# Reviewing a minibinder against a Cyclobacteriaceae viral A-type inclusion protein

A methionine on one of the target's helices marked this site, lying beside a tryptophan and close to a phenylalanine and a tyrosine. A second helix supplied another methionine, and charged residues bordered the patch. The target was a viral A-type inclusion protein from Cyclobacteriaceae, possibly a single domain of it, and the binder was a helical protein of 68 residues.

Target sequence: MKSLIYTFILSASLILASCGPNLSKQNKELRDQVIAVHDEVMPKMGQLKALEKEAQQKAEELLLQDSTQTEQVQALQGLAVELDQAYEGMFVWMRQYETEDGERTPEEVKVYLEDQMVKVTQVNEQIKGALSKADSLLKNQ

Starting binder: GLKEKIKEYLETRDQSLFRIASLEIHAKYEEFAEMNPELGKAVEALMNAYFDPDKAYDIVSKIYKLLQ

Backbone model:
């Protein structure tokens, strides 16, 4: 009887110790990190649209100079698609992102925010990648 | 709701509120642009001025007025 009670108390103590610091504070920090990934690229949204138009215009000009489809025309058209997809990807992400915890427990909030960190990071990298490709293809025009 | 978050930001200049309100504003870009072209243009301007606190404040103030 004493041994069983001691084991139960010890197990409960280990569970409490393994939970670590205040989960509500950790979730607030994680939410700030998710928003920071979004914020980093928001000033670039107009640039995505401007470069998409530039890529489309340059592809059209090259096509008029050479009536056959060239590798460079196809690269510029692909770039325009990638820039548009990166732009729309951020809006898709923002429309589904929930800024409030709602009915979630703190544990459910952490799982949600970890998932959202993955998603917003993918969009951030997609935007940076599209911008980098635009720099390469449009500067060497 | 969003109007109350915007009003509180405009009264306090709380930057945590700014980040939350701005994300919700940006997420509603298509809705806002369909509702009022001037509102859509203001949301676009906010995207470009996001890291300029004085410009961002003025743009959010304009958005608040347009939502009335």
């Amino acid at each position: 009887m004493k041994s069983l009670i001691y084991t139960f108390i010890l197990s409960a103590s280990l569970i409490l110790a393994s939970c670590g610091p205040n989960l509500s504070k950790q979730n607030k920090e994680l939410r700030d990190q998710v928003i920071a990934v979004h914020d980093e690229v928001m000033p670039k949204m107009g640039q995505l649209k401007a470069l998409e138009k530039e890529a489309q215009q340059k592809a059209e000009e090259l096509l008029l100079q050479d009536s056959t489809q060239t590798e460079q025309v196809q690269a510029l058209q692909g770039l325009a698609v990638e820039l548009d997809q990166a732009y729309e990807g951020m809006f898709v992400w923002m429309r589904q992102y929930e800024t409030e915890d709602g009915e979630r427990t703190p544990e459910e909030v952490k799982v949600y925010l970890e998932d959202q960190m993955v998603k917003v990071t993918q969009v951030n990298e997609q935007i940076k990648g599209a911008l980098s490709k635009a720099d390469s293809l449009l500067k060497n025009q | 709701g969003l109007k109350e978050k915007i009003k509180e930001y405009l009264e306090t200049r709380d930057q945590s509120l700014f980040r939350i309100a701005s994300l919700e504003i940006h997420a509603k870009y298509e809705e806002f642009a369909e509702m009022n072209p001037e509102l859509g243009k203001a949301v676009e301007a906010l995207m470009n001025a996001y890291f300029d606190p004085d410009k961002a404040y003025d743009i959010v103030s304009k958005i608040y007025k347009l939502l009335q």

All structures and binding effects described here were computed, and none was measured in an experiment. Each step made one or more replacements in the parent sequence, meaning the best binder up to that point.

## Step 1: R19K

Arg19, on the binder's second helix, rested against target Ile35. The R19K variant was predicted to associate about as readily as the parent sequence, which was kept. Lys19 only grazed target Ile35 and Asp39, suggesting that close packing here contributed little.

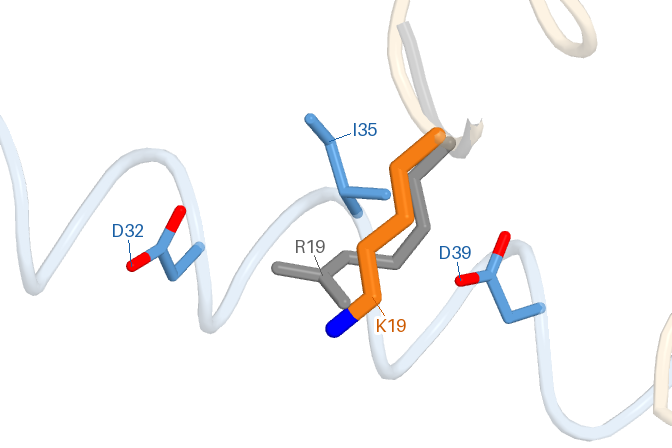
R19K beside target Asp32, Ile35 and Asp39, with the old side chain in gray, the new one in orange and target residues in blue. Throughout, dashed lines are the polar contacts of just the one model drawn; the text counts only contacts that most of the models share.

## Step 2: R19L, H26N and A27L

These replacements all fell on helix 2, where Arg19 met target Ile35, His26 lay against target Met42 and Met94, and Ala27 also touched Met94. The modelling pointed to a large loss in affinity, and the set was dropped. The binder could no longer be placed reliably, so no individual replacement could be blamed.

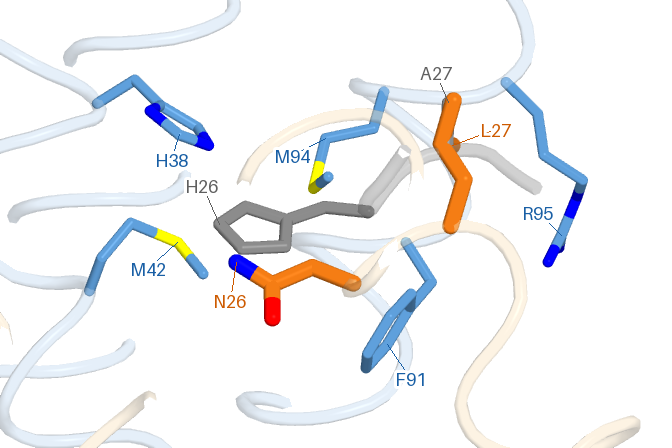
H26N and A27L with target His38, Met42, Phe91, Met94 and Arg95.

## Step 3: L23H

Leu23, on binder helix 2, nestled among target His38, Trp93 and Tyr97. In the prediction, L23H seemed strongly unfavorable to binding, and leucine stayed. No dependable bound arrangement emerged. A flat, polar imidazole was probably a poor substitute for an aliphatic side chain in this aromatic pocket.

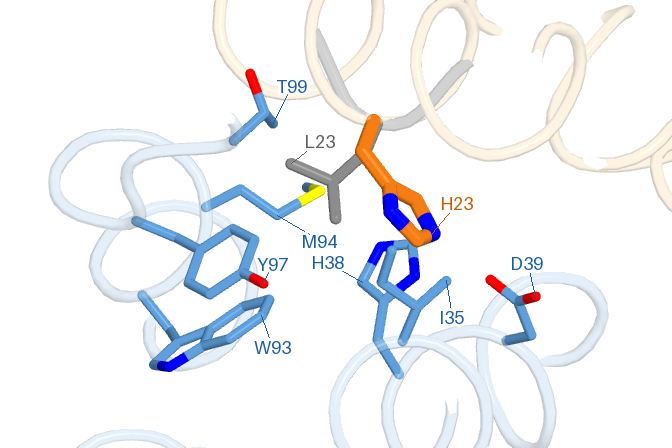
L23H laid onto the earlier design's pose, with target residues including His38, Trp93 and Tyr97.

## Step 4: E24I, H26Y and A27G

Binder Glu24 touched and hydrogen-bonded to Thr99 in a target loop, while its helix 2 neighbors His26 and Ala27 covered the methionine patch. With E24I, H26Y and A27G in place, the binder was expected to bind far worse, and none was retained. Its position on the target became uncertain. Isoleucine cannot make a side-chain hydrogen bond, tyrosine adds bulk and glycine destabilizes helices, so any of them might have contributed.

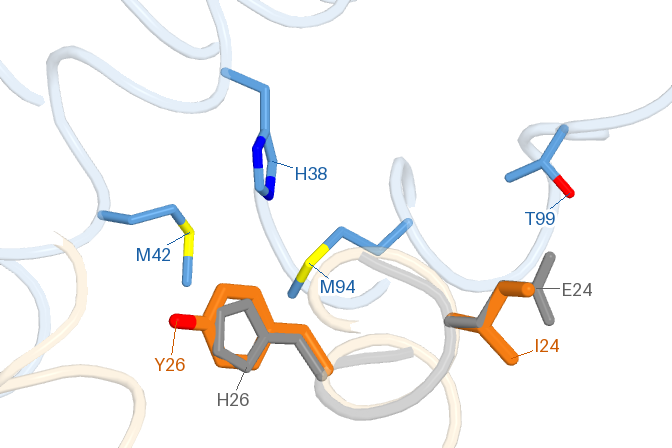
H26Y and E24I laid onto the earlier design's pose, with target His38, Met42, Met94 and Thr99.

## Step 5: L23P, N48L and F51H

Binder Leu23 occupied the aromatic pocket, Asn48 on helix 3 brushed target Pro43 and Gly46, and the loop residue Phe51 leaned on target Asp39 and Pro43. After L23P, N48L and F51H, the modelled binder held on far more loosely than the parent sequence, which stood. No trustworthy complex was obtained. A helix-breaking proline in the pocket was the natural suspect, although it was never tested alone.

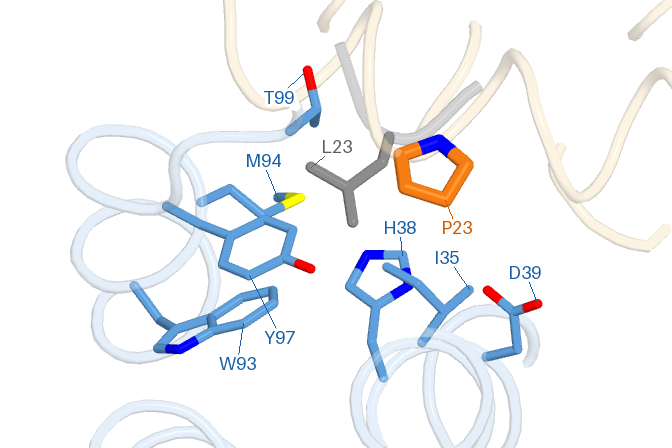
L23P with target residues including His38, Trp93, Met94 and Tyr97.

## Step 6: R19K, A27I and Y29F

Along binder helix 2, Arg19, Ala27 and Tyr29 touched target Ile35, Met94 and Phe91, respectively. Together, R19K, A27I and Y29F greatly weakened predicted binding and were discarded. The new contacts could not be established. Since R19K alone had been neutral, suspicion fell on the branched isoleucine or the missing tyrosine hydroxyl.

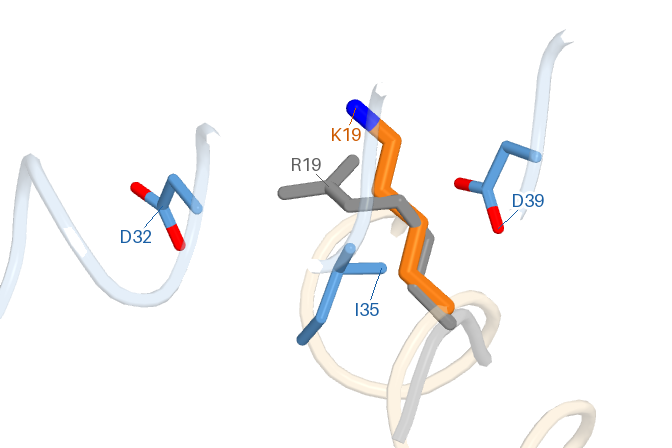
R19K with target Asp32, Ile35 and Asp39.

## Step 7: A27M

Binder Ala27 presented just a methyl group to target Met94. The A27M variant was computed to associate less readily than the parent sequence, so alanine remained. Met27 still reached Met94, but binder Leu23 lost its contact with target Trp93. The longer side chain may have propped the helix away from the aromatic pocket.

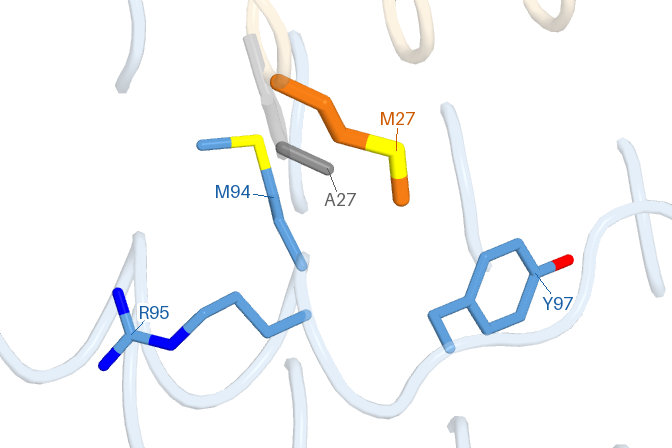
A27M with target Met94, Arg95 and Tyr97.

## Step 8: K5S

Lys5, on binder helix 1, formed a salt bridge with target Glu100. My read of the prediction for K5S was a loss in affinity, and lysine was kept. Ser5 made no lasting contact with the target. Short and uncharged, it could not replace the ion pair, which probably explained the loss.

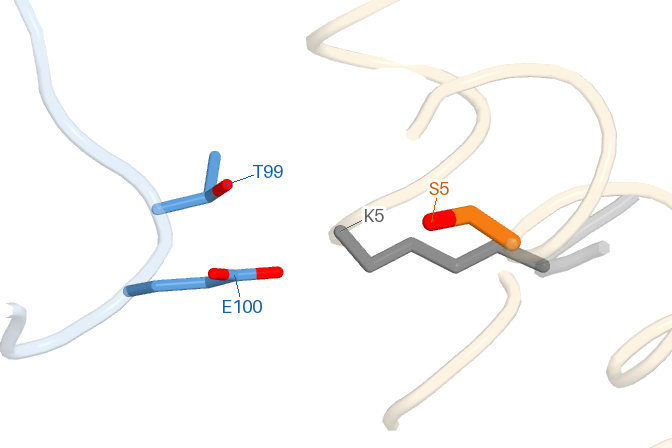
K5S with target Thr99 and Glu100.

## Step 9: H26Y

Binder His26 sat against target Met42 and Met94. Placed alone in the parent sequence, H26Y appeared unfavorable to modelled binding and was not adopted. Tyr26 kept both methionines and also reached target His38, so the contacts did not explain the decline. The milder loss than in step 4 suggested that E24I or A27G had added to the damage there.

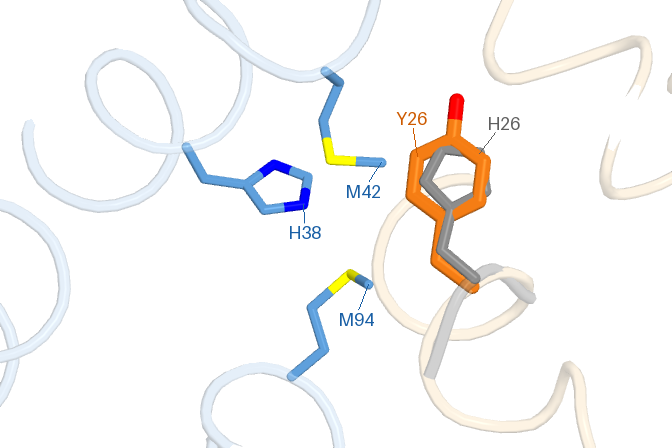
H26Y with target His38, Met42 and Met94.

## Step 10: A27L and F51Q

Binder Ala27 faced target Met94, and binder Phe51 lay over target Asp39 and Pro43. Carrying A27L and F51Q, the binder was predicted to bind much worse, and the pair was set aside. It had no well-defined placement on the target. Crowding at position 27 would have agreed with step 7, but losing the aromatic ring could also have mattered.

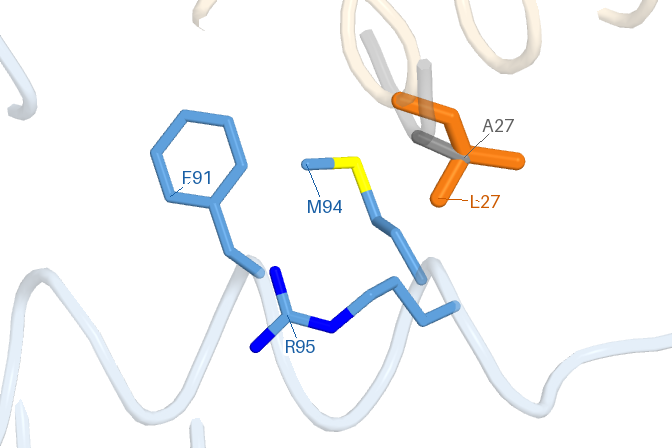
A27L with target Phe91, Met94 and Arg95.

## Step 11: M47I

Met47, on binder helix 3, spanned target Met42 and Phe91. After M47I, the computed hold on the target was looser, and the parent sequence was unchanged. Ile47 touched Met42 but no longer Phe91. Both side chains are hydrophobic, so isoleucine's shorter reach was the likely problem.

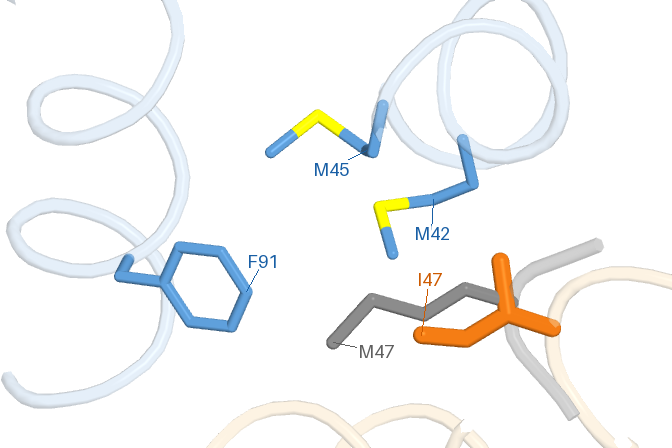
M47I with target Met42, Met45 and Phe91.

## Step 12: E30M

Glu30, on binder helix 2, formed a salt bridge with target Arg95 but also lay near the negative charge of target Glu88. E30M left predicted binding about as it was and was not carried forward. Met30 settled against target Phe91. New hydrophobic contact and relief from repulsion may have offset the lost salt bridge.

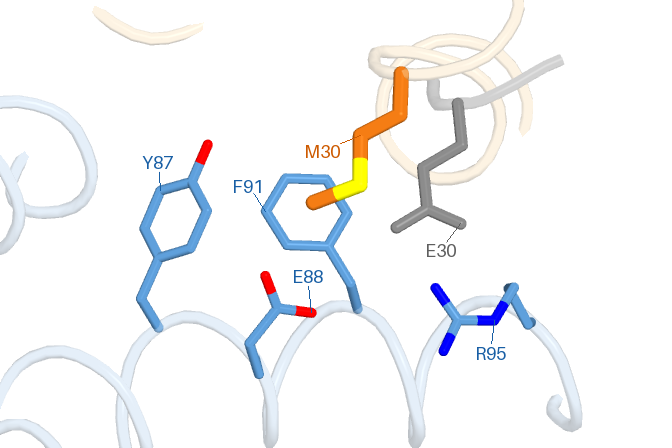
E30M with target Tyr87, Glu88, Phe91 and Arg95.

## Step 13: H26D and M47W

Binder His26 and Met47 shared target Met42, with the former also touching Met94 and the latter Phe91. The variant with H26D and M47W was predicted to associate more readily, and it became the parent sequence.

Asp26 kept both methionine contacts, while Trp47 retained Met42 and Phe91 and added target Met45. Elsewhere, binder Arg19 gained a salt bridge with target Asp32. Binder Tyr50 traded its hydrogen bond to target Asp39 for contact with Met42, and binder Phe51 came away from target Asp39 and Pro43. The broad indole plausibly covered the hydrophobic patch more fully, but neither replacement was tested alone, so the gain belonged to the pair.

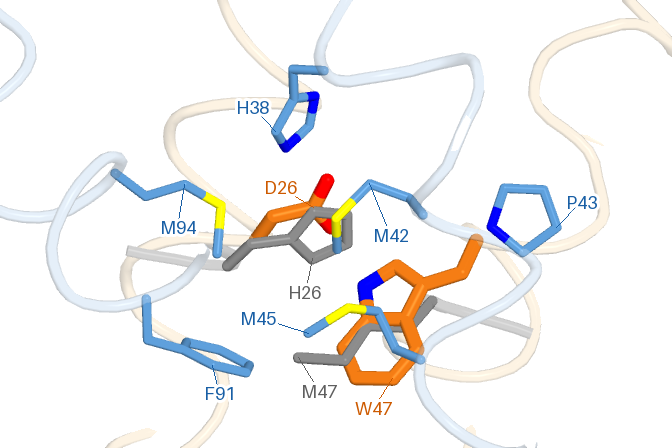
M47W and H26D with target residues including Met42, Met45, Phe91 and Met94.

## Step 14: R19K and A27F

Binder Arg19 now paired with target Asp32, touched Ile35 and sat near the positive Lys28, while binder Ala27 still met target Met94. For R19K with A27F, the prediction read as a large loss in affinity, and both were rejected. The binder adopted a different orientation, in which neither new residue consistently touched the target. A phenyl ring probably could not fit where alanine had, although lysine's effect in this parent sequence was not isolated.

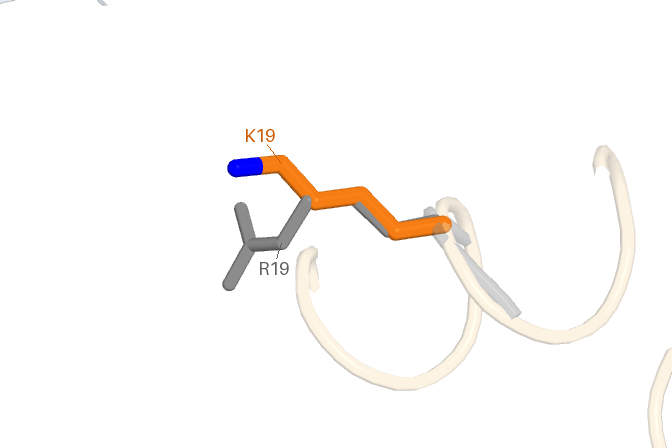
R19K with the old binder laid onto the new pose and no target residue close enough to be drawn.

## Step 15: E30L, N48Q and Y50A

Binder Glu30 still lay near target Glu88 and Arg95. On binder helix 3, Asn48 skimmed target Pro43, and Tyr50 rested on target Asp39 and Met42. Together, E30L, N48Q and Y50A appeared favorable to computed binding, and all entered the parent sequence.

Leu30 lay against target Phe91, and Gln48 both touched Pro43 and hydrogen-bonded to its backbone. Ala50 had no persistent partner, but binder Phe51 returned to Asp39, and binder Glu24 was no longer close to the like charge of target Glu100. Glutamine's extra reach may have helped, especially as a similar Phe91 contact had brought no net gain in step 12, but the contributions could not be separated.

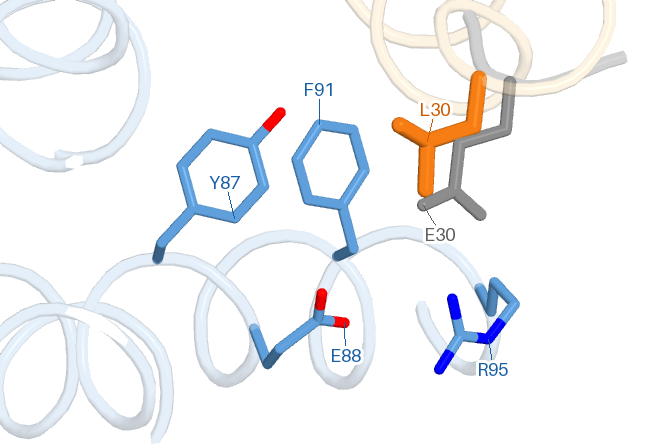
E30L with target Tyr87, Glu88, Phe91 and Arg95.

## Step 16: D26V and A27W

Binder Asp26 by now touched target His38, Met42 and Met94, with Ala27 alongside on Met94. After D26V and A27W, the binder was expected to hold on far more loosely, and the parent sequence was retained. No credible binding geometry was found. Tryptophan fitted the pattern of apparent crowding at position 27, though valine's modest helix propensity might have added to the cost.

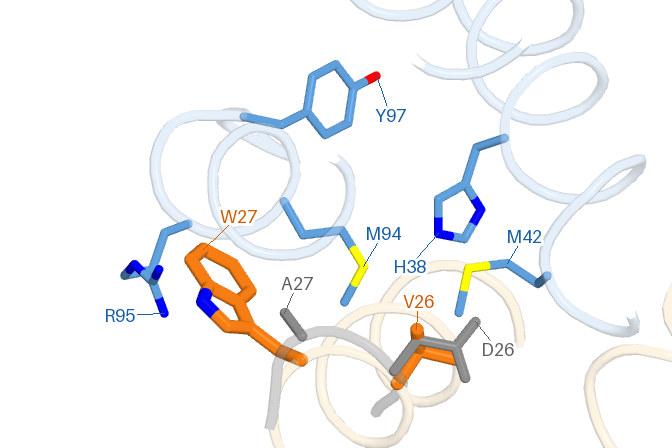
D26V and A27W with target His38, Met42, Met94, Arg95 and Tyr97.

## Step 17: S22K

Ser22, on binder helix 2, had no regular contact with the target. S22K strengthened predicted binding and was kept. Lys22 formed a salt bridge with target Asp39, probably because it had the length and charge that serine lacked. That attraction apparently outweighed the like charges that also drew close, binder Arg19 to target Lys28 and binder Asp26 to target Asp39.

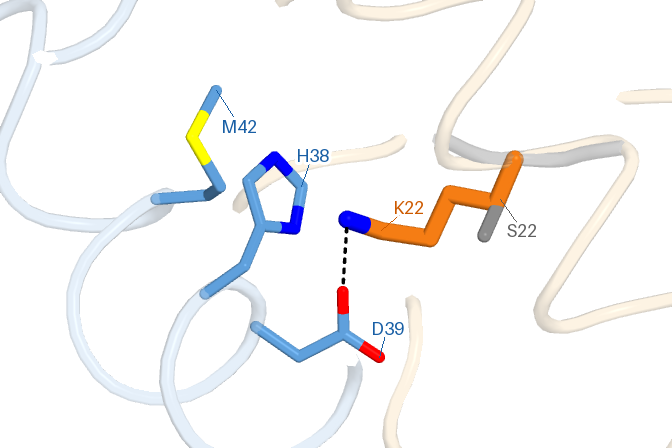
S22K with target His38, Asp39 and Met42.

## The best design

The best design carried S22K, H26D, E30L, M47W, N48Q and Y50A. It was predicted to bind far better than the starting binder, with a well-defined modelled interface.

Final binder: GLKEKIKEYLETRDQSLFRIAKLEIDAKYLEFAEMNPELGKAVEALWQAAFDPDKAYDIVSKIYKLLQ

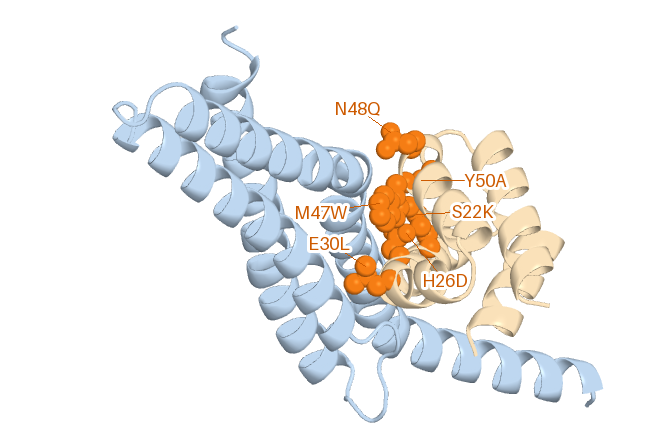
The whole final complex, with the target in pale blue, the binder in pale orange and side chains that differ from the start as orange spheres.

## What this target wants from a binder

At the center, the predictions favored leucine at binder position 23, against target His38, Trp93 and Tyr97, and alanine at 27, against target Met94. Every variant that changed Ala27 fared worse, including one with glycine, although only methionine was tried alone. Position 47 appeared to need a hydrophobic side chain with reach. Tryptophan, which finished against target Met42 and Met45, was favored there together with a compact aspartate at 26.

Around that core, the predictions favored lysines at binder positions 5 and 22, paired with target Glu100 and Asp39, each supported by a single replacement. Leu30 on target Phe91, Gln48 at the backbone of target Pro43, and Ala50 were supported only as a group. The final model also placed binder Ser16 at target Lys28, Arg19 at Asp32 and Ile35, Ile20 and Glu24 at Thr99, Tyr29 at Phe91, and Phe51 at Asp39, though their individual value was not established.

The predictions argued against bulk at binder position 27, histidine and probably proline at 23, tyrosine at 26, a shorter branched residue at 47, and removing the charge at 5. Overall, they favored preserving the close fit of Leu23 and Ala27 while extending hydrophobic cover and polar pairing around it.